The target is a DUF6482 family protein from Salinicola, possibly a single domain of it: MRFEEFVALAQDGQVQRLHIEALSPADYQYRAYIGEESICLLNEDGSPIQERDLSQARQRLRDAGDITNMPLYLVQFMQQFDDLAAGLPRLTHRVPMSIG

The starting nanobody, numbered sequentially along its chain, was: EVQLVESGGGVVQPGGSLRLSCVASRIDFSRHIFAWYRQTPGNQRDWLATIFSDGSSGYADSVKGRFTVSRDNAKNTVYLQMNSLRPEDTALYYCRDLNPDYWGQGTLVTVSS

Here is the predicted structure of the unmutated complex.
């Protein structure tokens, strides 16, 4: 889903929650939960939005305006020593957060 | 339980063309958004192209003008037409369903003289 479409749905109260997924120390991406589905948030060209850090993610959400009532979570992957090399799903930790 | 199966990879000379296919099963295909990625050894998967449910598309600068993504909803299939192939296009190519988030097993493309 393009970010602009997501913003419109979020302002209309249609987004149940947003996850900021910390895929690495310098790669944060978005997943929106809408109805019974989830979807990656995309740039206009269709690429996944990638934030360098959590501060950039907060700034993008602040700049969108009128979406602060939507539940927001930071999702962190609990990494074990050889788990990333195997490509297997790992334990996740979901932390409520605010746009600030 | 979504399954994505890529095919059409192979060995081709520089300047050649290939068409990759990604067949999706067990989904309402027409509502889904798909993307193509590629990966070389020791590197992260690179985004190449996205095909939206309405048929609109977008491309990474490295492939724009040479690659075309398309879909056939009647066949539950996404295509990647690759033209003017270069040695640096050698990679394992993956199809991804963006809702929720599924990946195929990949198909290997080798571009060599």
């Amino acid at each position: 889903m393009r970010f602009e479409e997501f913003v419109a749905l979020a302002q209309d109260g249609q987004v149940q929650r947003l996850h900021i997924e910390a895929l690495s120390p310098a790669d944060y991406q978005y997943r929106a939960y809408i109805g019974e589905e989830s979807i990656c948030l995309l740039n206009e060209d269709g690429s996944p939005i990638q934030e360098r850090d959590l501060s950039q993610a907060r700034q993008r959400l602040r700049d969108a305006g009128d979406i602060t009532n939507m539940p927001l979570y930071l999702v962190q992957f609990m990494q074990q020593f050889d788990d990333l090399a195997a490509g297997l799903p790992r334990l996740t930790h979901r932390v409520p957060m605010s746009i600030g | 339980e979504v399954q994505l199966v890529e095919s059409g990879g192979g060995v081709v000379q520089p300047g050649g063309s290939l068409r990759l296919s990604c067949v999706a099963s067990r989904i309402d295909f027409s509502r889904h958004i798909f993307a193509w990625y590629r990966q070389t050894p020791g590197n992260q998967r690179d985004w190449l192209a996205t095909i939206f449910s309405d048929g609109s598309s977008g491309y990474a600068d490295s492939v724009k003008g040479r690659f075309t993504v398309s879909r056939d909803n009647a066949k539950n299939t996404v295509y990647l037409q690759m033209n003017s192939l270069r040695p640096e296009d050698t990679a394992l190519y993956y199809c991804r369903d963006l809702n929720p988030d599924y990946w195929g097993q990949g198909t290997l493309v080798t571009v060599s003289s």

All structures and binding outcomes here were predicted by computer, and none was measured.

The first round made N99Y in the binder's CDR3, where the asparagine had rested against target I39. The variant was predicted to bind more weakly than the starting design, which remained the running best. The tyrosine touched target E37 as well as I39, but binder P100 lost its backbone hydrogen bond to target R31. The ring may have disturbed the way the loop sat.

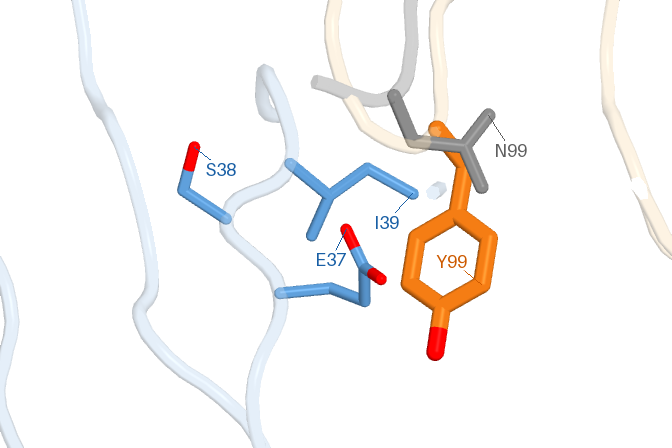
N99Y is shown beside target E37, S38 and I39, with the old side chain gray, the new one orange and the target's residues blue. Only one of the repeated predictions is pictured each time, with dashes for its possible hydrogen bonds; only those that persist from model to model count as bonds in the text.

G58P/D101Y changed a CDR2 glycine that grazed target D45 and a CDR3 aspartate that formed a salt bridge with target R31. The result was a large predicted loss, with no reliable pose. Proline may have restricted the backbone, or tyrosine may have fitted poorly beside R31.

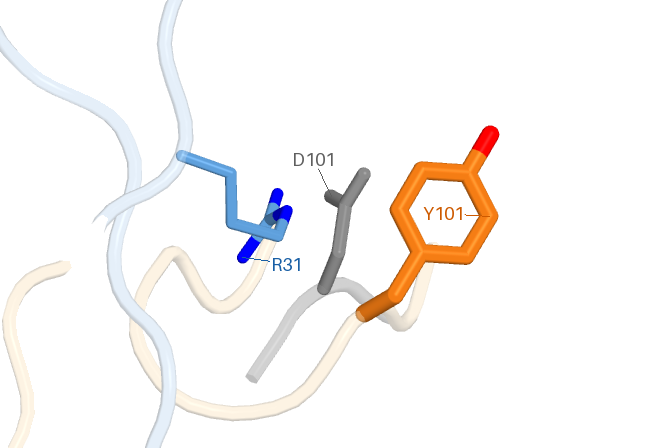
D101Y is overlaid on the earlier pose near target R31.

G58L/L98M paired another substitution of that glycine with a change to the CDR3 leucine lying against target L42. This design was far inferior by the score, and the model could not place it with confidence. Both mutations were hydrophobic, but their shapes may not have suited the available space.

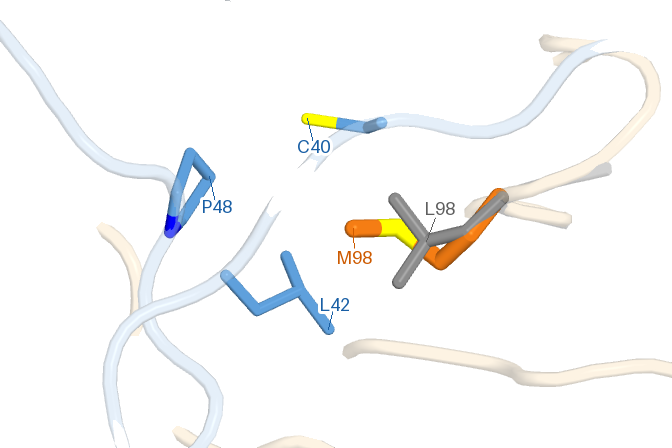
L98M is overlaid on the earlier pose among target C40, L42 and P48.

Y59P/D101E replaced a CDR2 tyrosine at the fringe of target D45 and the aspartate paired with target R31. Predicted binding was much weaker, and no dependable complex emerged. Glutamate preserved the charge, so its extra length or the proline's effect on the backbone were the likelier causes.

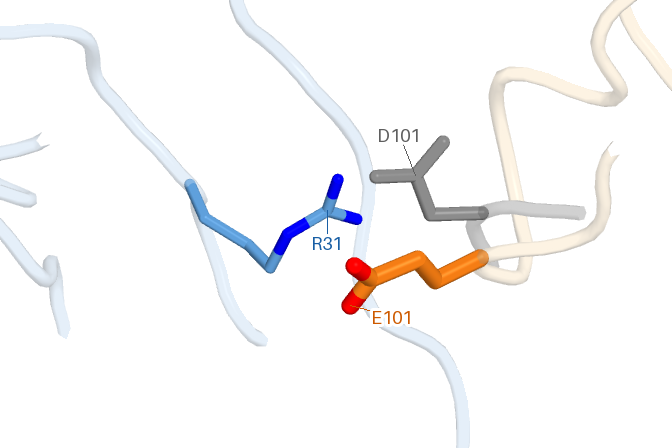
D101E is superimposed on the earlier pose beside target R31.

Y59I/N99A altered the same tyrosine near target D45 and the asparagine on target I39. It brought a predicted loss. The isoleucine still skimmed D45 and the alanine still met I39, while binder P100 again lost its bond to target R31. As in the first round, the asparagine may have been helping to shape the loop.

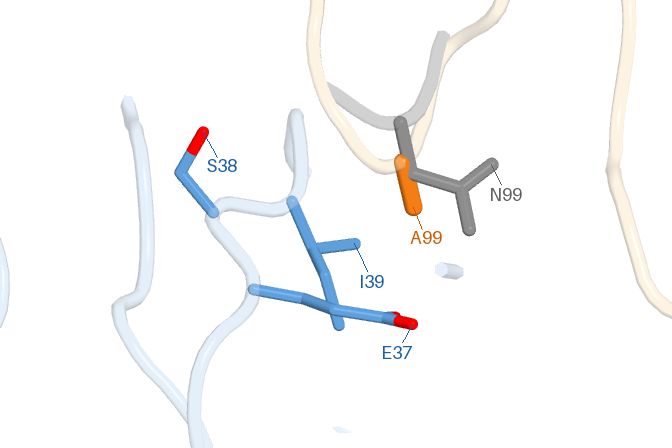
N99A is shown with target E37, S38 and I39.

F52S/L98A/P100T changed three contacts. In CDR2, F52 had lain against target R2, L42 and G46, while L98 also met L42 and the P100 backbone bonded to target R31. The variant was far inferior by the score and had no trustworthy pose. Shrinking both hydrophobic side chains around L42 plausibly removed important packing.

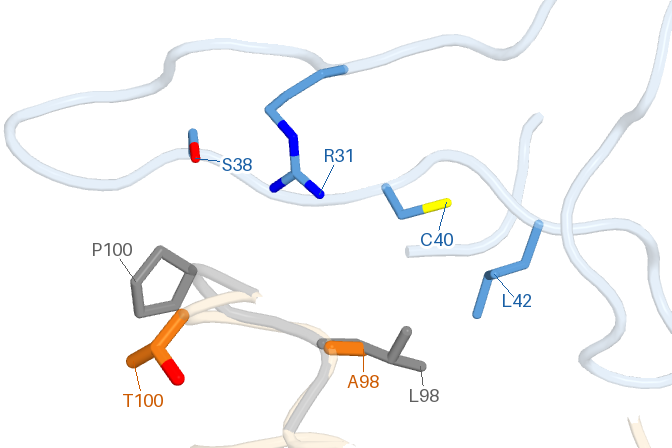
L98A/P100T is overlaid on the earlier pose with target R31, S38, C40 and L42.

I33L/S53T involved a CDR1 isoleucine in faint contact with target M1 and I39, and a CDR2 serine with no lasting contact. The pair gave a predicted gain and became the running best. The leucine settled against I39, while the threonine remained free of steady contacts. Better hydrophobic fit at position 33 was a plausible reason, although neither mutation was tested alone. Binder P100 lost its bond to target R31 here too, so that bond was evidently dispensable.

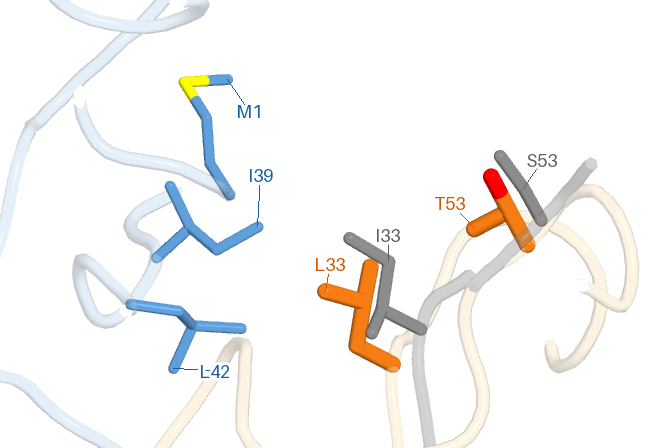
I33L/S53T is shown with target M1, I39 and L42.

T50Q/R96V replaced a CDR2 threonine that hydrogen-bonded to the backbone of target G46 and a CDR3 arginine close to the like charge of target R31. A large predicted loss followed, leaving the pose uncertain. Any relief of charge repulsion may have been outweighed by a glutamine too long for the G46 contact, or by losing the arginine's support for the loop.

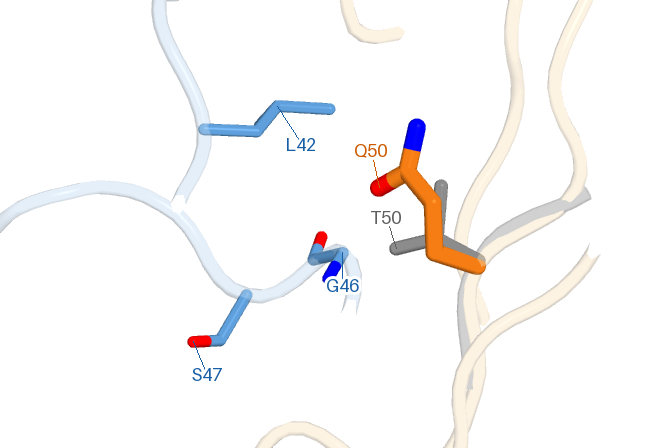
T50Q is superimposed on the earlier pose near target L42, G46 and S47.

L33E/F52L/R96K changed the leucine on target I39, the phenylalanine across target R2, L42 and G46, and the arginine near target R31. The design was predicted to bind much more weakly and could not be docked reliably. Placing a charge against I39 and removing the aromatic ring were both possible costs.

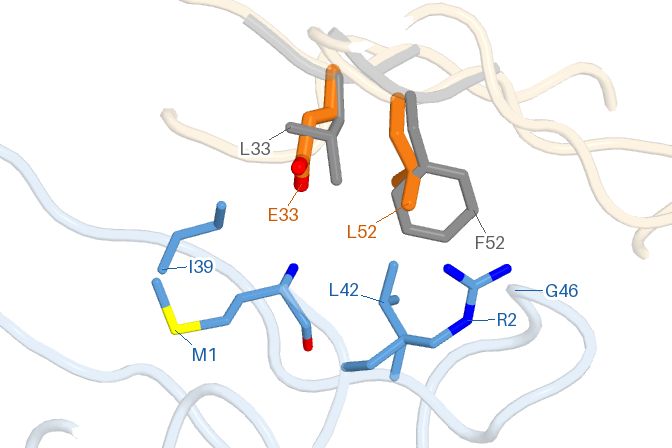
F52L/L33E is overlaid on the earlier pose with target M1, R2, I39, L42 and G46.

L98F/D101Q came next. In the running best, binder L98 lay against target C40 and L42 and shared a backbone hydrogen bond with C40, while D101 touched target R31 and formed a salt bridge with target R90. The variant was about level by the score and was not kept. The phenylalanine retained the leucine's contacts, reached target P48 and added a backbone bond to R31. The glutamine hydrogen-bonded to R31 and touched target L84. Position 101 apparently did not require a negative charge, though opposing effects could have cancelled.

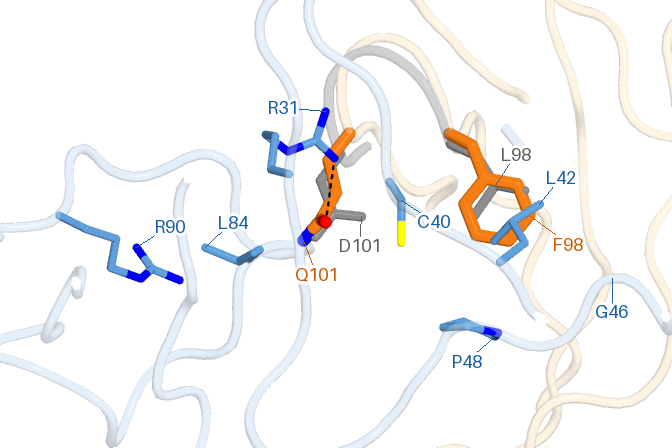
L98F/D101Q is shown with target R31, C40, L42, P48, L84 and R90.

G58K/Y59S/N99Q replaced the two residues bordering target D45 and the asparagine that now touched target I39 and made backbone bonds to target R31 and S38. The predicted loss was large. The pose shifted, with the lysine meeting target D45 and G46 near the like charge of R2, the serine losing contact, and the glutamine bonding to target E37. Binder R45 and W103 reached target F81, and binder R96 bonded to target Q29. These additions apparently did not make up for the lost packing of binder T50 on G46 and L98 on target L42.

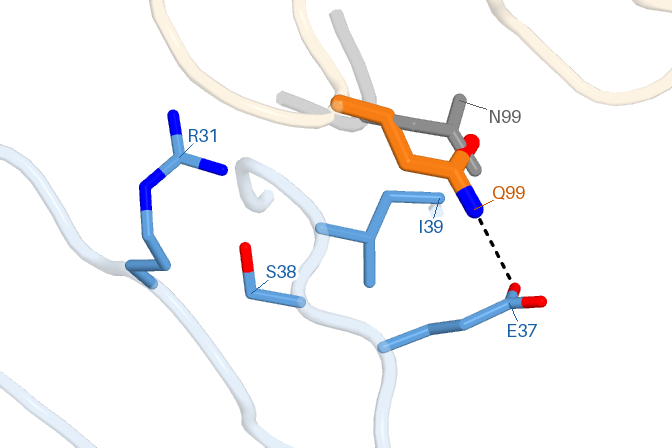
N99Q is shown beside target R31, E37, S38 and I39.

F52Y/S57T/P100A changed the ring on target R2, L42 and G46, a CDR2 serine without steady contacts, and a proline that only brushed target R31 and S38. This variant was superior by the score and was carried forward. The tyrosine kept the ring's contacts, neither the threonine nor the alanine engaged the target consistently, and binder L98 gained a backbone bond to R31. Removing the proline may have let CDR3 settle, but the three effects were not separated.

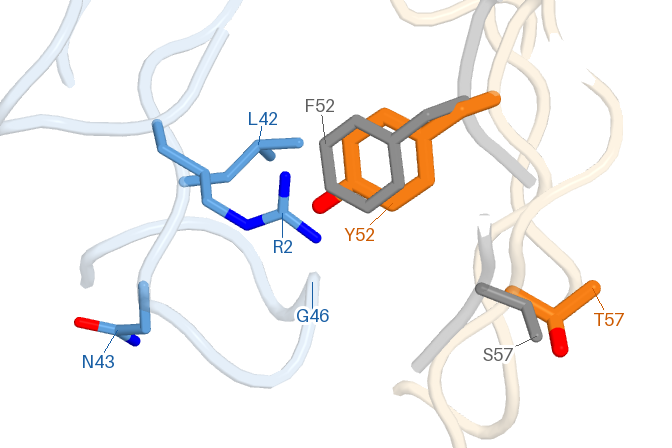
F52Y/S57T is shown with target R2, L42, N43 and G46.

G58R/N99D/D101Q altered the glycine near target D45, the asparagine on target R31, S38 and I39, and the aspartate, which now bridged to R31 while lying near the like charge of target E21. Binding was predicted to be far weaker, with no convincing pose. Since D101Q had been tolerated alongside L98F, suspicion fell more on the new charges at 58 and 99.

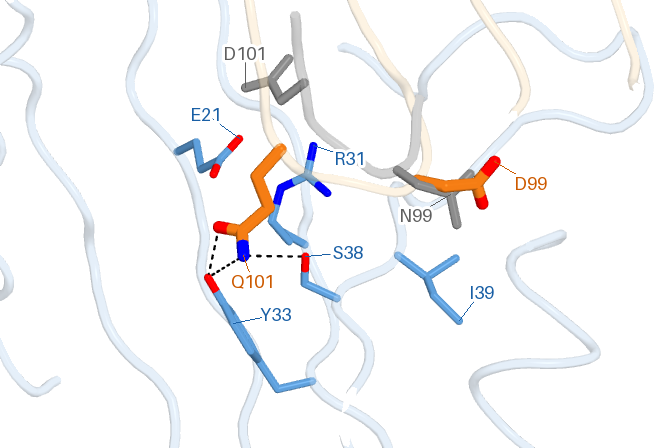
D101Q/N99D is shown with target E21, R31, Y33, S38 and I39.

L98W alone replaced the leucine that packed against target C40 and L42 and made backbone bonds to target R31 and C40. It caused a large predicted loss, and the binder's placement became uncertain. Phenylalanine had been accommodated in an earlier pair, so tryptophan probably exceeded the room available.

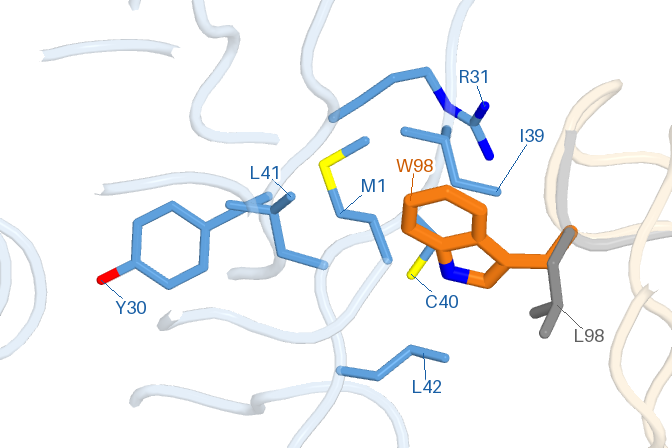
L98W is overlaid on the earlier pose among target R31, I39, C40, L41 and L42.

D101L removed the aspartate that bridged to target R31 and sat near target E21. The design was predicted to bind more tightly and became the running best. The leucine packed against target R31, F77 and P89, binder Y102 reached target L88, and the A100 backbone bonded to R31. Binder N99 gave up R31 and target I39 while adding a bond to the backbone of target S38. Hydrophobic packing and relief from E21 repulsion were apparently worth more than the salt bridge.

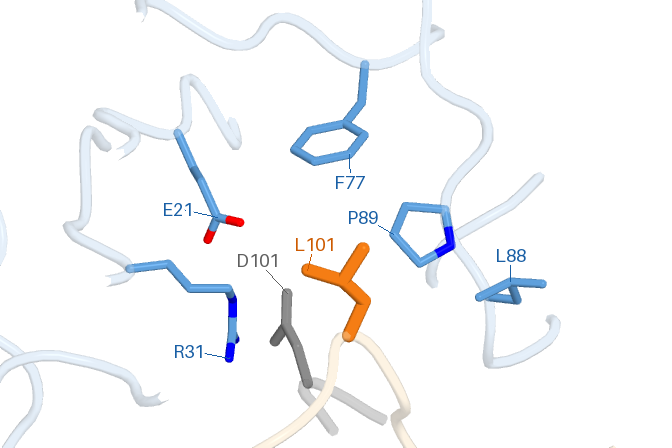
D101L is shown with target E21, R31, F77, L88 and P89.

N99E/L101Q/Y102M changed the CDR3 residues holding target S38, the R31, F77 and P89 patch, and L88, respectively. The variant was far inferior by the score and lacked a credible pose. It may have weakened both the hydrogen bonding at S38 and the newly gained hydrophobic contacts.

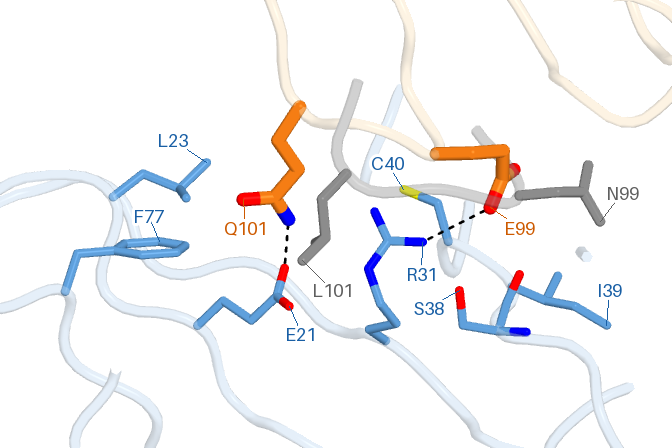
L101Q/N99E is shown with target E21, L23, R31, S38, I39, C40 and F77.

R96P/N99V replaced the arginine, now hydrogen-bonded to target Q29 though still near R31, and the asparagine bonded to target S38. Another large predicted loss resulted, without a reliable complex. Neither new side chain could form hydrogen bonds, and proline may also have distorted the base of CDR3.

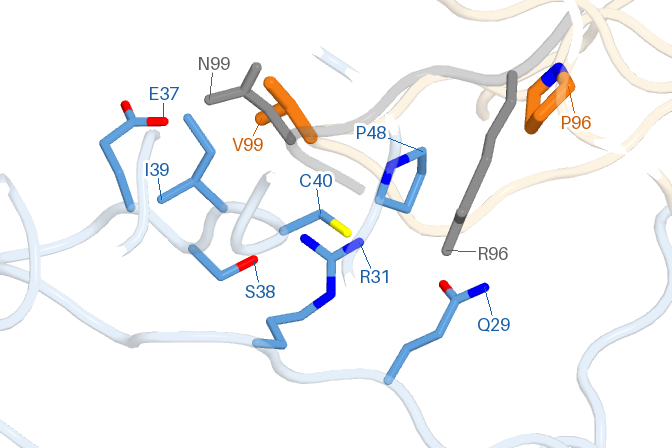
N99V/R96P is shown with target Q29, R31, S38, I39 and P48.

L33S/L101N exchanged the leucine on target I39 and the leucine on target R31, F77 and P89 for polar residues. The design was predicted to bind much more weakly. The serine lost steady contact, and the asparagine kept only R31. Binder N99 returned to R31 and I39, but A100 lost its bond to R31 and Y102 left target L88. Reduced hydrophobic packing was the likely cost.

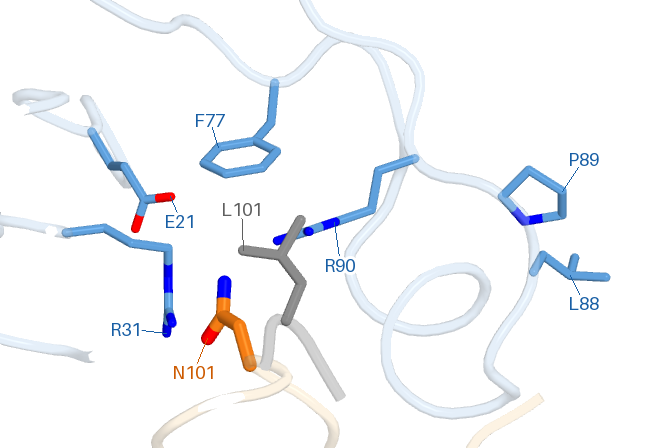
L101N is shown with target E21, R31, F77, L88, P89 and R90.

Y52K/N99G replaced the tyrosine, which by now hydrogen-bonded to target R2 and packed against R2 and L42, and the asparagine bonded to target S38. The predicted loss was large. The lysine only grazed L42, the glycine kept just a backbone bond to S38, and binder Y102 lost target L88. Trading a ring for a positive charge near R2 and loosening CDR3 could both have contributed.

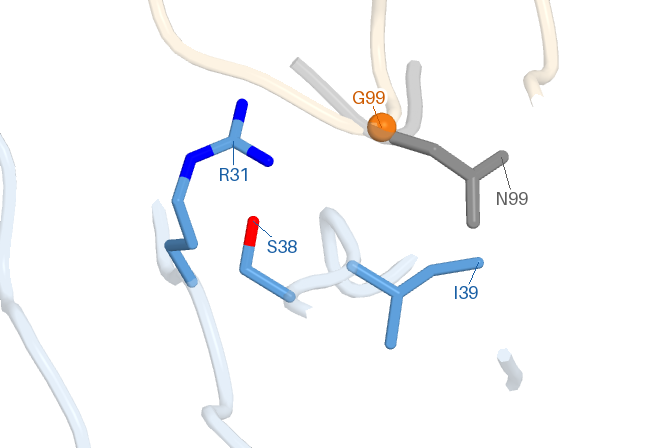
N99G is shown beside target R31, S38 and I39.

The best design overall carried I33L/F52Y/S53T/S57T/P100A/D101L. It had a confidently modelled interface and was predicted to bind far more tightly than the start: EVQLVESGGGVVQPGGSLRLSCVASRIDFSRHLFAWYRQTPGNQRDWLATIYTDGSTGYADSVKGRFTVSRDNAKNTVYLQMNSLRPEDTALYYCRDLNALYWGQGTLVTVSS

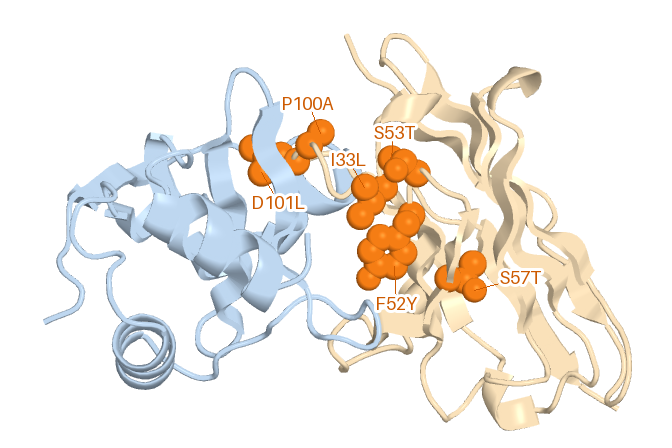
The final complex is shown with the target pale blue, the binder pale orange and the side chains that differ from the start as orange spheres.

For this target, the predictions favored hydrophobic packing around a CDR3 held by backbone hydrogen bonds to target R31, S38 and C40. The clearest preference was for leucine over aspartate at binder 101, against target R31, F77 and P89, with Y102 beside it on target L88. They also favored leucine at 33 on target I39, an aromatic ring at 52 over target R2 and L42, and leucine or perhaps phenylalanine at 98 against target C40 and L42. Binder W47 and T50 held the target's D45 to P48 loop, and binder Q44 bonded to target S24.

Binder T50, G58, Y59, R96 and N99 were best left alone, since every variant changing them was inferior by the score, although only N99 was changed in isolation. The predictions argued against tryptophan at 98 and, less directly, against new prolines at 58, 59 or 96 and small polar or charged residues at 33 and 52.